Client: The target is the Tepidimonas phage tail assembly chaperone protein (E, or 41 or 14), possibly just one domain: MDQQPATMAPQTVRVQLSSPIEINGAKVGYITMREPVWDDIIAARRNRTADEAERDVLLFASLTETPPEVIRRLPLRDVKRLQKAFDELSGEDFLP

The starting nanobody is: QVQLQESGGGLVQAGGSLRLSCAASGTIRSLSIMGWYRQAPGKERELVAGIISDVYTEYADSVKGRFTISRDNAKNTVYLQMNSLKPEDTAVYYCAVRPVLFLSSRGDSDYWGQGTQVTVSS

Structure prediction before any mutation:
Amino acid sequence: MDQQPATMAPQTVRVQLSSPIEINGAKVGYITMREPVWDDIIAARRNRTADEAERDVLLFASLTETPPEVIRRLPLRDVKRLQKAFDELSGEDFLP
Amino acid sequence: QVQLQESGGGLVQAGGSLRLSCAASGTIRSLSIMGWYRQAPGKERELVAGIISDVYTEYADSVKGRFTISRDNAKNTVYLQMNSLKPEDTAVYYCAVRPVLFLSSRGDSDYWGQGTQVTVSS
């Protein structure tokens, strides 16, 4: 019986942090982002009253299973690492 | 780089219709919101309608049910069909292509058209 191509396990990216953070009482040096799907993008857009920066925070929080308040306190250099992980996992390329 | 060209604005009587077009040239990121914003004199620019690929549309509450955003993938063009126009819809309408991530929109991925005037008379 022919099958559709098997659904691959979701890819992940380990996002190394510039310094350890505390999550639920434990210090961690990285957080892991799962592959985004369309529902993640749509859910982020449904927060019509949140500003655009807060939508990004909530999206990253969901994809990393990390409390939003932890994401909000990250150094901006680490937020940029989350953005890069998102682009890699979603297949986004920045063409020169 | 992306260039956006709006067309279809003009003067119309209340209750009338207009169709705005926005043709994009260049390469657009796959996770982008294409859409329409408007700015009336003395007011802040506001989202009117946006579309992401073929999977999601969104509308400002003030236009929901009257305006429809659509996309022609073959022409890389988005449209805004505006029905039942009201004087309150008078504004400059801007086409935009913006990344889904707000942090990605800093300067090098956030594109705006020059705007087209829509005037709805009583």
């Amino acid at each position: 019986m022919d099958q559709q191509p098997a659904t691959m396990a979701p890819q992940t990216v380990r996002v190394q942090l510039s310094s350890p953070i505390e999550i639920n009482g434990a210090k961690v040096g990285y957080i892991t982002m799962r592959e985004p799907v369309w529902d993640d993008i749509i859910a982020a857009r449904r927060n019509r009253t949140a500003d655009e920066a807060e939508r990004d925070v909530l999206l990253f929080a969901s994809l990393t299973e990390t409390p939003p308040e932890v994401i909000r306190r990250l150094p901006l250099r680490d937020v940029k690492r989350l953005q890069k992980a998102f682009d890699e996992l979603s297949g986004e390329d920045f063409l020169p | 780089q992306v260039q956006l060209q709006e067309s279809g604005g003009g003067l119309v009587q209340a209750g009338g219709s207009l169709r705005l077009s926005c043709a994009a040239s260049g390469t657009i990121r796959s996770l982008s919101i294409m859409g329409w914003y408007r700015q009336a004199p003395g007011k802040e620019r506001e989202l009117v309608a946006g579309i992401i690929s073929d999977v999601y549309t969104e509308y400002a509450d003030s236009v929901k049910g009257r305006f429809t955003i659509s996309r022609d993938n073959a022409k890389n063009t988005v449209y805004l069909q505006m029905n039942s126009l009201k004087p309150e819809d008078t504004a400059v309408y801007y086409c935009a292509v913006r990344p889904v991530l707000f942090l990605s929109s800093r300067g090098d991925s956030d594109y705006w058209g020059q705007g087209t005037q829509v005037t709805v008379s009583s």

Where does it sit?

Consultant: On a helical surface and the nearby C-terminal tail. Numbering sequentially along each chain, the binder's CDR1 meets target W38, F86 and the tail around E92 to L95. CDR2 meets target W38, I42, R45 and R48, while CDR3 reaches target E52, D56, F60 and Q83. Every structure and outcome here is computed, and none comes from an assay.

Client: In which direction do the binder edits L31→Q and Y56→T push predicted binding?

Consultant: Sharply downward. Binder L31 rests on target W38 and F86, and binder Y56 on target I42 and R45. Both replacements offer less nonpolar surface, but the mutant cannot be placed reliably, so the cause is uncertain.

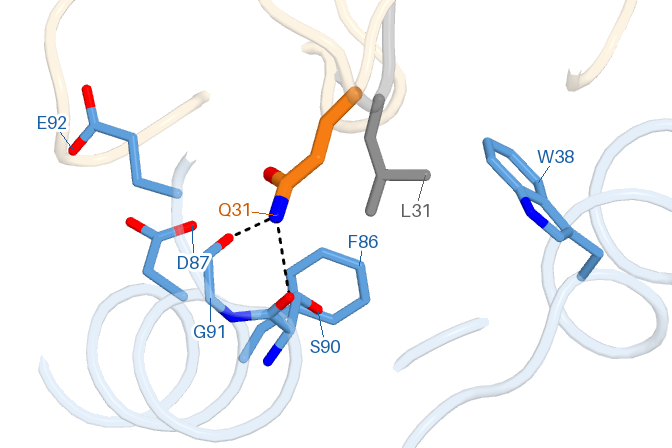
L31→Q near target W38 and F86, with the old side chain gray, the new one orange and target residues blue. In every panel, a dashed line is a polar contact in that particular model; the discussion ignores those that don't recur across predictions.

Client: Would you expect L31→N, L101→M and S104→K to help engagement?

Consultant: No, predicted engagement seems unaffected, so the start remains the running best. Binder N31 keeps target W38 but loses F86. Binder M101 holds target F60 and F86, trading Q83 for D56, and binder K104 gives up serine's hydrogen bond to target Q83. New CDR1 contacts with the tail may compensate.

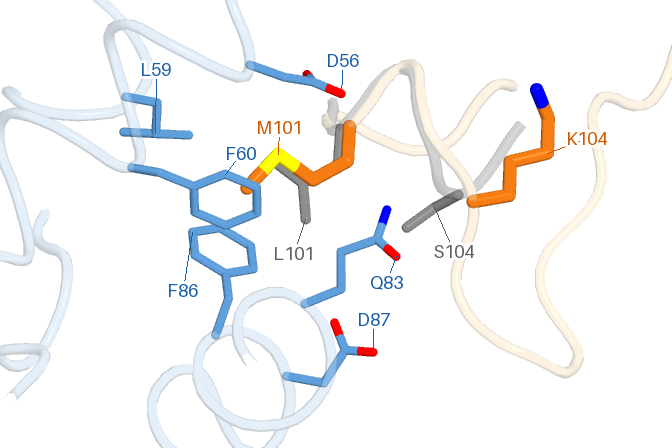
L101→M and S104→K near target D56, F60, Q83 and F86.

Client: Is the I33→D, E58→Q, F102→M mutant a stronger or weaker binder than the running best?

Consultant: Weaker, as modelled. Binder D33 gains a salt bridge to target R45, but neutral Q58 replaces the binder's salt bridges to target R45 and R48 with a hydrogen bond to R45. Binder M102 trades target A53 for R55. The lost charge pairing may outweigh the gain.

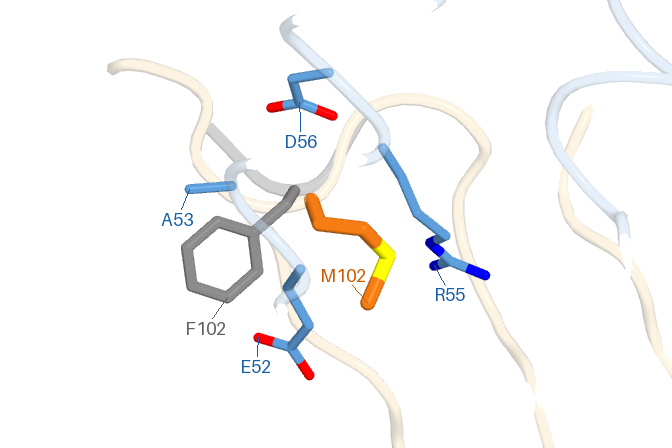
F102→M near target E52, A53, R55 and D56.

Client: Is predicted binding lower or higher after S30→A, L31→I and Y56→R?

Consultant: Much lower, with no trustworthy pose. Binder S30 has no lasting contact to lose. Isoleucine changes the shape that fits target W38 and F86, and arginine brings positive charge near target R45. Either could be at fault.

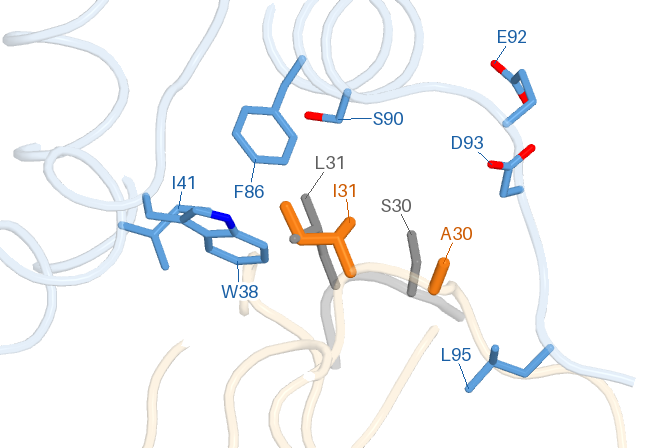
L31→I and S30→A near target W38, F86 and D93.

Client: Should I expect E58→Y and L101→Y to leave binding intact, or change it?

Consultant: Expect a large change for the worse. The model finds no convincing arrangement. The binder loses the acid paired with target R45 and R48, and a larger ring may fit poorly where leucine meets target F60, Q83 and F86.

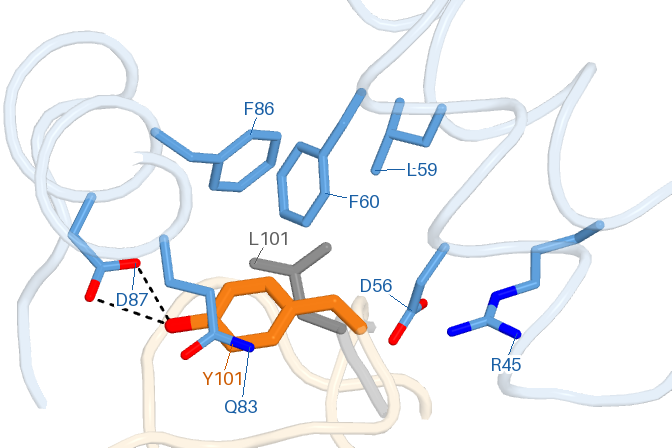
L101→Y near target F60, Q83 and F86.

Client: Which way do S30→R and E58→D move predicted binding?

Consultant: Downward. Binder R30 forms a salt bridge with target D93 and hydrogen bonds to the nearby backbone. However, the shorter binder D58 pairs with target R48 and no longer with R45, which may be the greater cost.

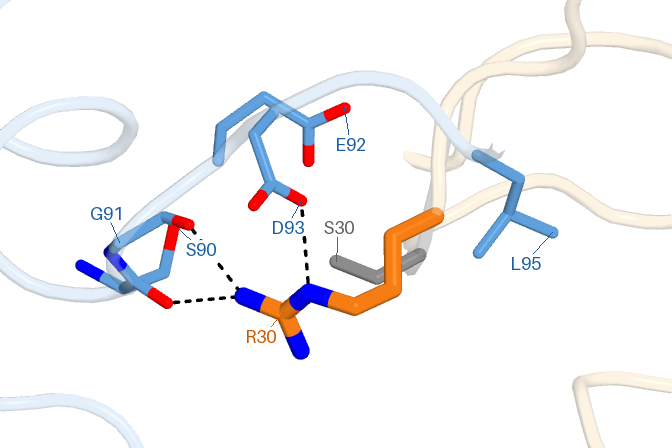
S30→R near target S90, G91 and D93.

Client: Would you expect R29→M and S30→P to help?

Consultant: No, engagement looks about the same in the model. Binder R29 forms salt bridges with target D87 and E92, whereas methionine simply lies against E92 and L95. Binder P30 only grazes target W38 and E92. Those salt bridges appear dispensable here.

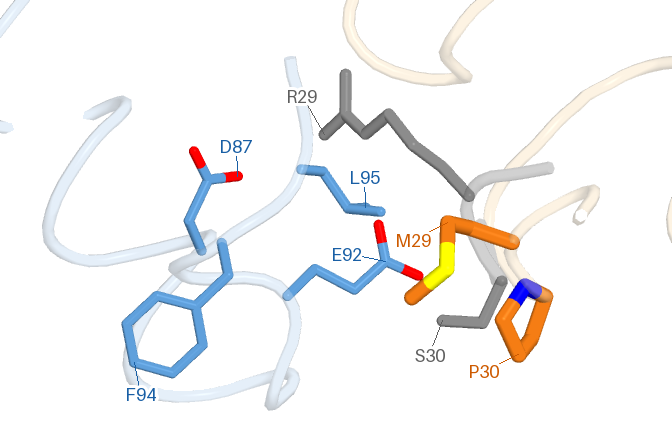
R29→M and S30→P near target D87, E92, F94 and L95.

Client: Is the Y56→K, L101→F, L103→A mutant stronger or weaker?

Consultant: Far weaker by prediction, and its placement is unresolved. The binder swaps its ring beside target R45 for a like charge and enlarges the side chain facing target F60 and F86. Binder L103 bonds to target D56 through its backbone, which alanine could also do. No edit can be singled out.

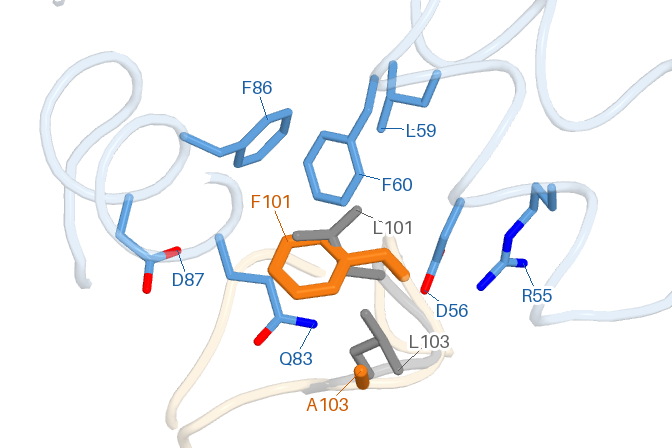
L101→F and L103→A near target D56, F60 and F86.

Client: Is computed binding lower or higher after S30→I and S53→A?

Consultant: Higher, and this becomes the running best. Unlike serine, binder I30 nestles against target W38, D93, F94 and L95, and forms a backbone hydrogen bond with D93. Binder A53 stays on target W38, and the binder's framework N73 now meets target P96. Nonpolar packing that holds the tail is a plausible explanation, though the edits arrive together.

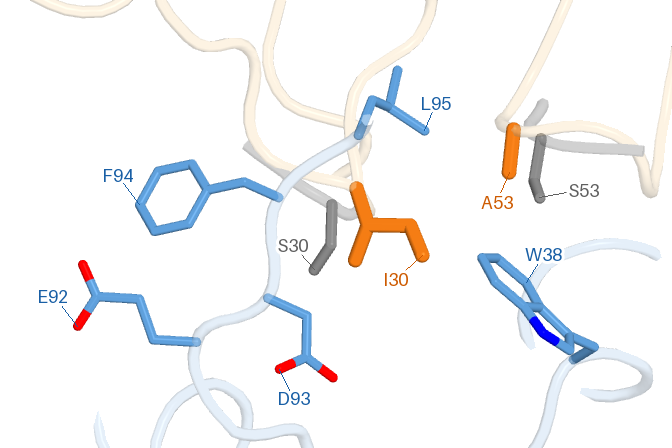
S30→I and S53→A near target W38, D93, F94 and L95.

Client: Should F102→Y and S104→K leave binding intact, or change it?

Consultant: Change it for the better, the model predicts, so both carry forward. Binder Y102 keeps phenylalanine's packing on target E52 and A53 and its backbone bond to D56. Binder K104 drops the hydrogen bond to target Q83 and makes a backbone-mediated one with K80, while binder S105 picks up Q83. These small shifts don't clearly explain the gain.

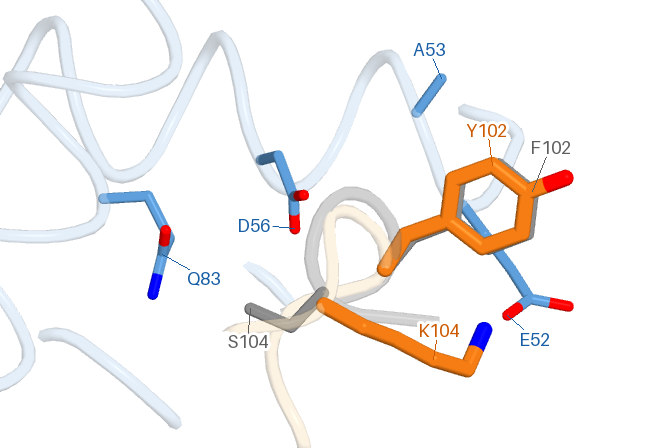
F102→Y and S104→K near target E52, A53, D56 and Q83.

Client: In which direction do I28→L and S105→N push the prediction?

Consultant: Steeply downward. Binder L28 keeps isoleucine's packing and backbone bond with target L95. Binder N105 bonds to target D87, where serine also reaches Q83. Elsewhere, binder I30 loses target W38 and binder R71 loses target L95, suggesting a disturbance beyond the edited positions.

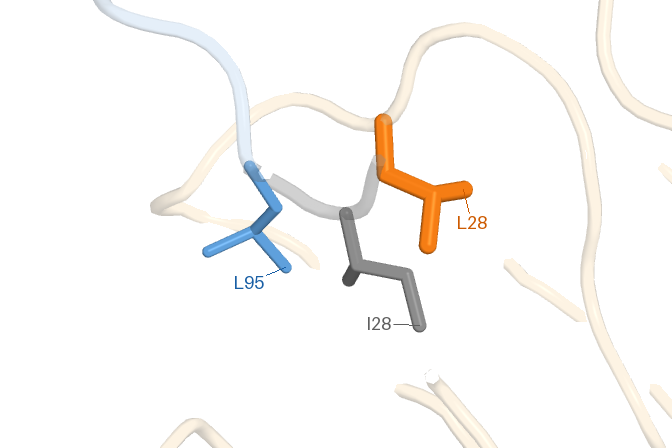
I28→L beside target L95.

Client: Would you expect R29→K, M34→L and R106→G to help engagement?

Consultant: Yes, they should help, giving a new running best. Binder K29 preserves the salt bridge to target E92 and the contact with F94. Binder L34 settles against target L95, which methionine only brushes, and binder R71 gains a hydrogen bond to the backbone of target P96. Binder position 106 has no stable contact either way. A better seated tail may be responsible.

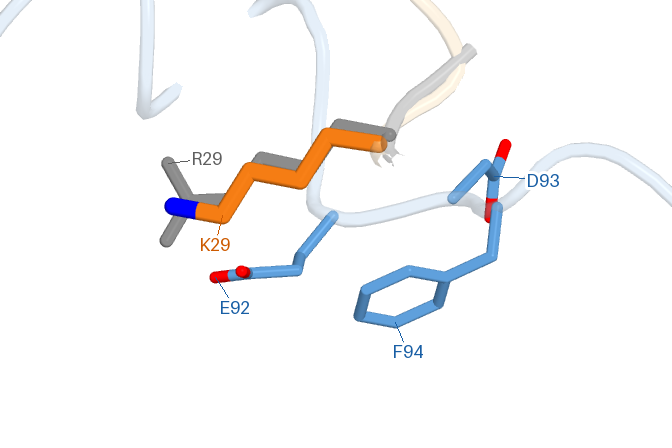
R29→K near target E92, D93 and F94.

Client: Is the I28→L, L101→H mutant stronger or weaker than that running best?

Consultant: Much weaker, as computed. Binder L28 again keeps its contacts with target L95. Binder H101 hydrogen bonds to target Q83 but leaves F60 and F86, and binder L103 also comes off target F60. A polar ring probably suits this aromatic patch poorly, although L28 may contribute.

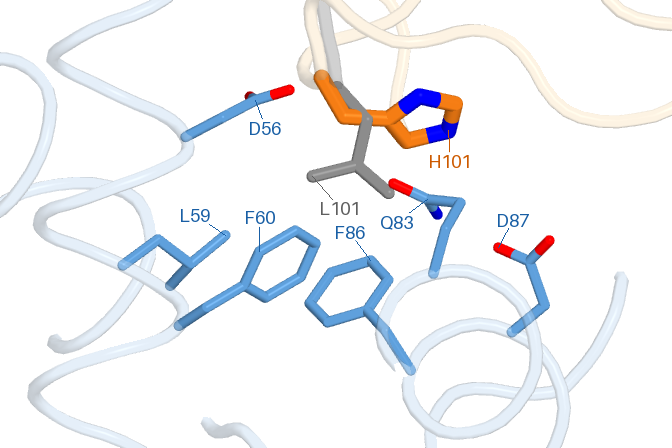
L101→H near target F60, Q83 and F86.

Client: Is predicted binding lower or higher after L31→A and I33→W?

Consultant: Far lower. Binder A31 touches target W38 but loses F86, while binder W33 leans on target R45, which isoleucine scarcely reaches. The asparagine at 31 loses F86 too without an overall penalty, so that loss may not suffice. The bulky tryptophan might shift CDR1, since binder I30 and L34 both lose tail contacts.

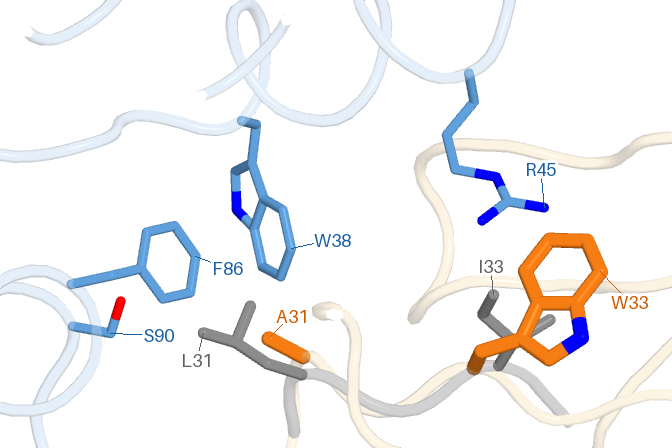
L31→A and I33→W near target W38, R45 and F86.

Client: Should I expect I28→L and V55→D to leave binding intact?

Consultant: No, expect it to be much worse. Binder V55 covers target W38 and I42, while aspartate holds no contact, plausibly because a charge is ill suited to that nonpolar surface. Binder L28 still meets target L95. It has now appeared in several sharply weaker predictions, but never alone, and its own contacts give no explanation.

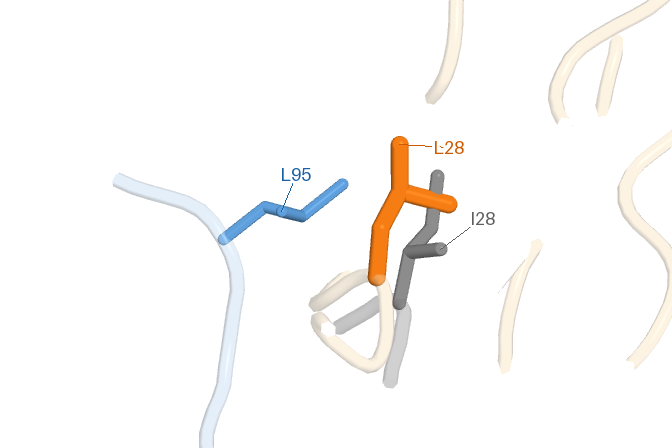
I28→L next to target L95.

Client: Which way do I30→R, A53→G and Y102→W move computed binding?

Consultant: Downward. Binder R30 retains isoleucine's contacts and adds a salt bridge to target D93, and binder W102 keeps tyrosine's contacts. Binder G53 barely reaches target W38, and binder I52, V55 and Y56 each lose some packing. Removing the methyl group may loosen CDR2.

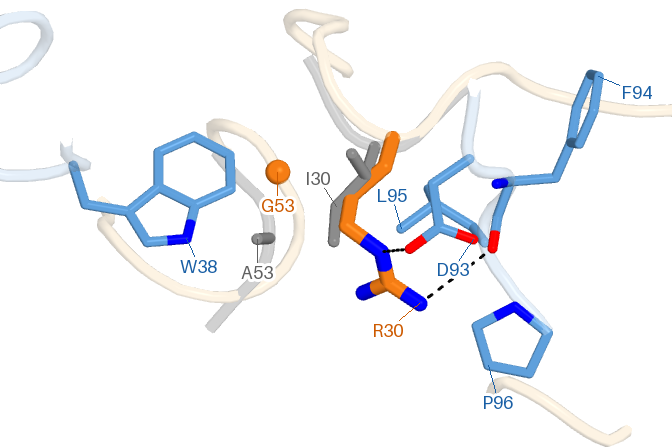
I30→R and A53→G near target W38, D93, F94 and L95.

Client: Would you expect A53→G with L101→Y to help?

Consultant: No, they should hinder engagement severely. Binder G53 again all but loses target W38. Binder Y101 keeps target F60, Q83 and F86 and adds a hydrogen bond to D87, yet binder L103 leaves target F60 and CDR2 loses packing. The larger ring may displace its neighbors, so extra contacts need not mean a better fit.

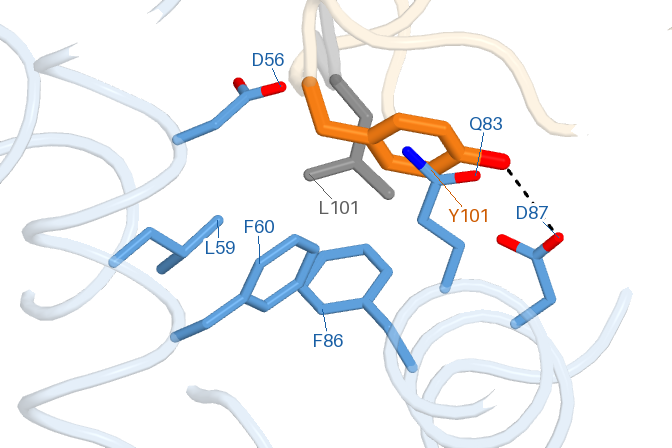
L101→Y near target F60, Q83, F86 and D87.

Client: Is the T27→Y, Y102→G mutant stronger or weaker?

Consultant: Far weaker in the model. Binder Y27 lies against target F94, which threonine only skims. Binder G102 keeps the backbone bond to target D56 but has no side chain to cover E52 and A53. That loss, along with glycine's flexibility, is a likely cause.

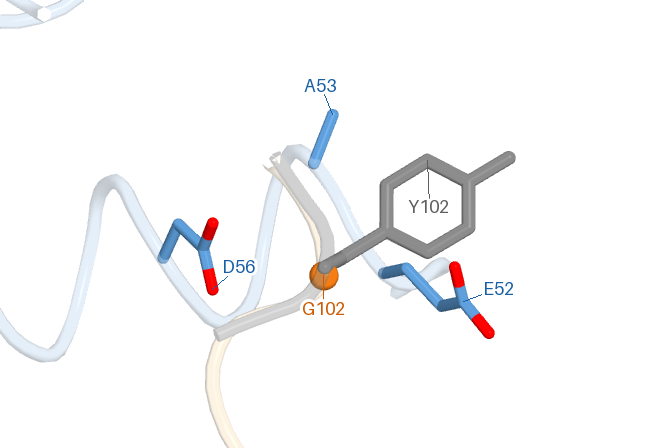
Y102→G near target E52, A53 and D56.

Client: Is predicted binding lower or higher after I33→E, E58→D and L103→Y?

Consultant: Much lower. Binder E33 gains a salt bridge to target R45, while binder D58 switches from target R45 to R48. Binder Y103 trades packing on target F60 and Q83 for A53 and D56, and binder K104 loses its salt bridge to target D87. The rearranged CDR3 may matter, and the new acid evidently does not make up for the losses.

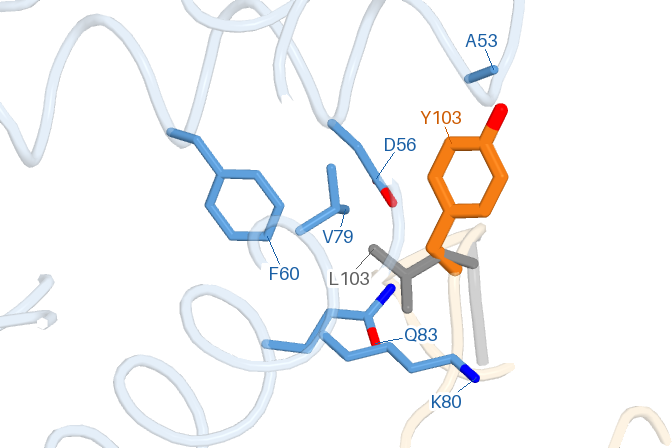
L103→Y near target A53, D56, F60 and Q83.

Client: Which design is best overall?

Consultant: The one carrying R29→K, S30→I, M34→L, S53→A, F102→Y, S104→K and R106→G. It is predicted to bind far better than the start, with a confidently modelled interface: QVQLQESGGGLVQAGGSLRLSCAASGTIKILSILGWYRQAPGKERELVAGIIADVYTEYADSVKGRFTISRDNAKNTVYLQMNSLKPEDTAVYYCAVRPVLYLKSGGDSDYWGQGTQVTVSS

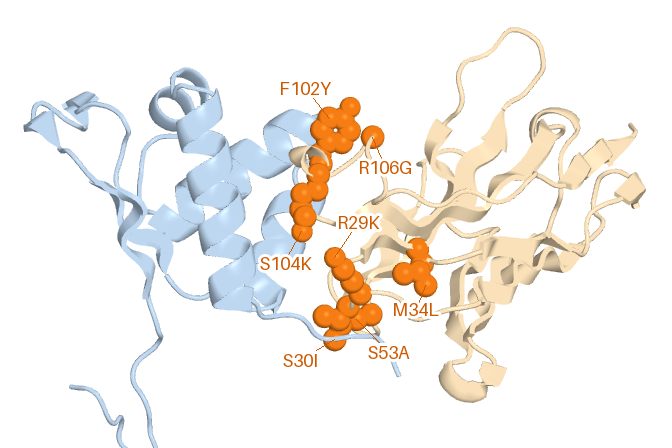
The final complex, with the target pale blue, the binder pale orange and side chains that differ from the start as orange spheres.

Client: What does this target want from a binder?

Consultant: The predictions favor nonpolar packing around target W38 and the tail, supplied by binder I28, I30, L31, L34, I52, A53 and V55, with backbone hydrogen bonds to target D93 and L95. They favor binder Y56 over target I42 and R45, and the full reach of binder E58 to R45. In CDR3, they favor binder L101 and L103 against target F60, a ring at binder 102 over target E52 and A53, and backbone bonds to target D56. Binder K29 and K104 pair with target E92 and D87, though the charge at 29 seems optional.

They argue against binder rings at 101 or 103, glycine at 53 or 102, acids at 33 or 55, leucine at 28, and replacing Y56 or E58. Every mutant combines edits, so these are tendencies rather than verdicts on single residues.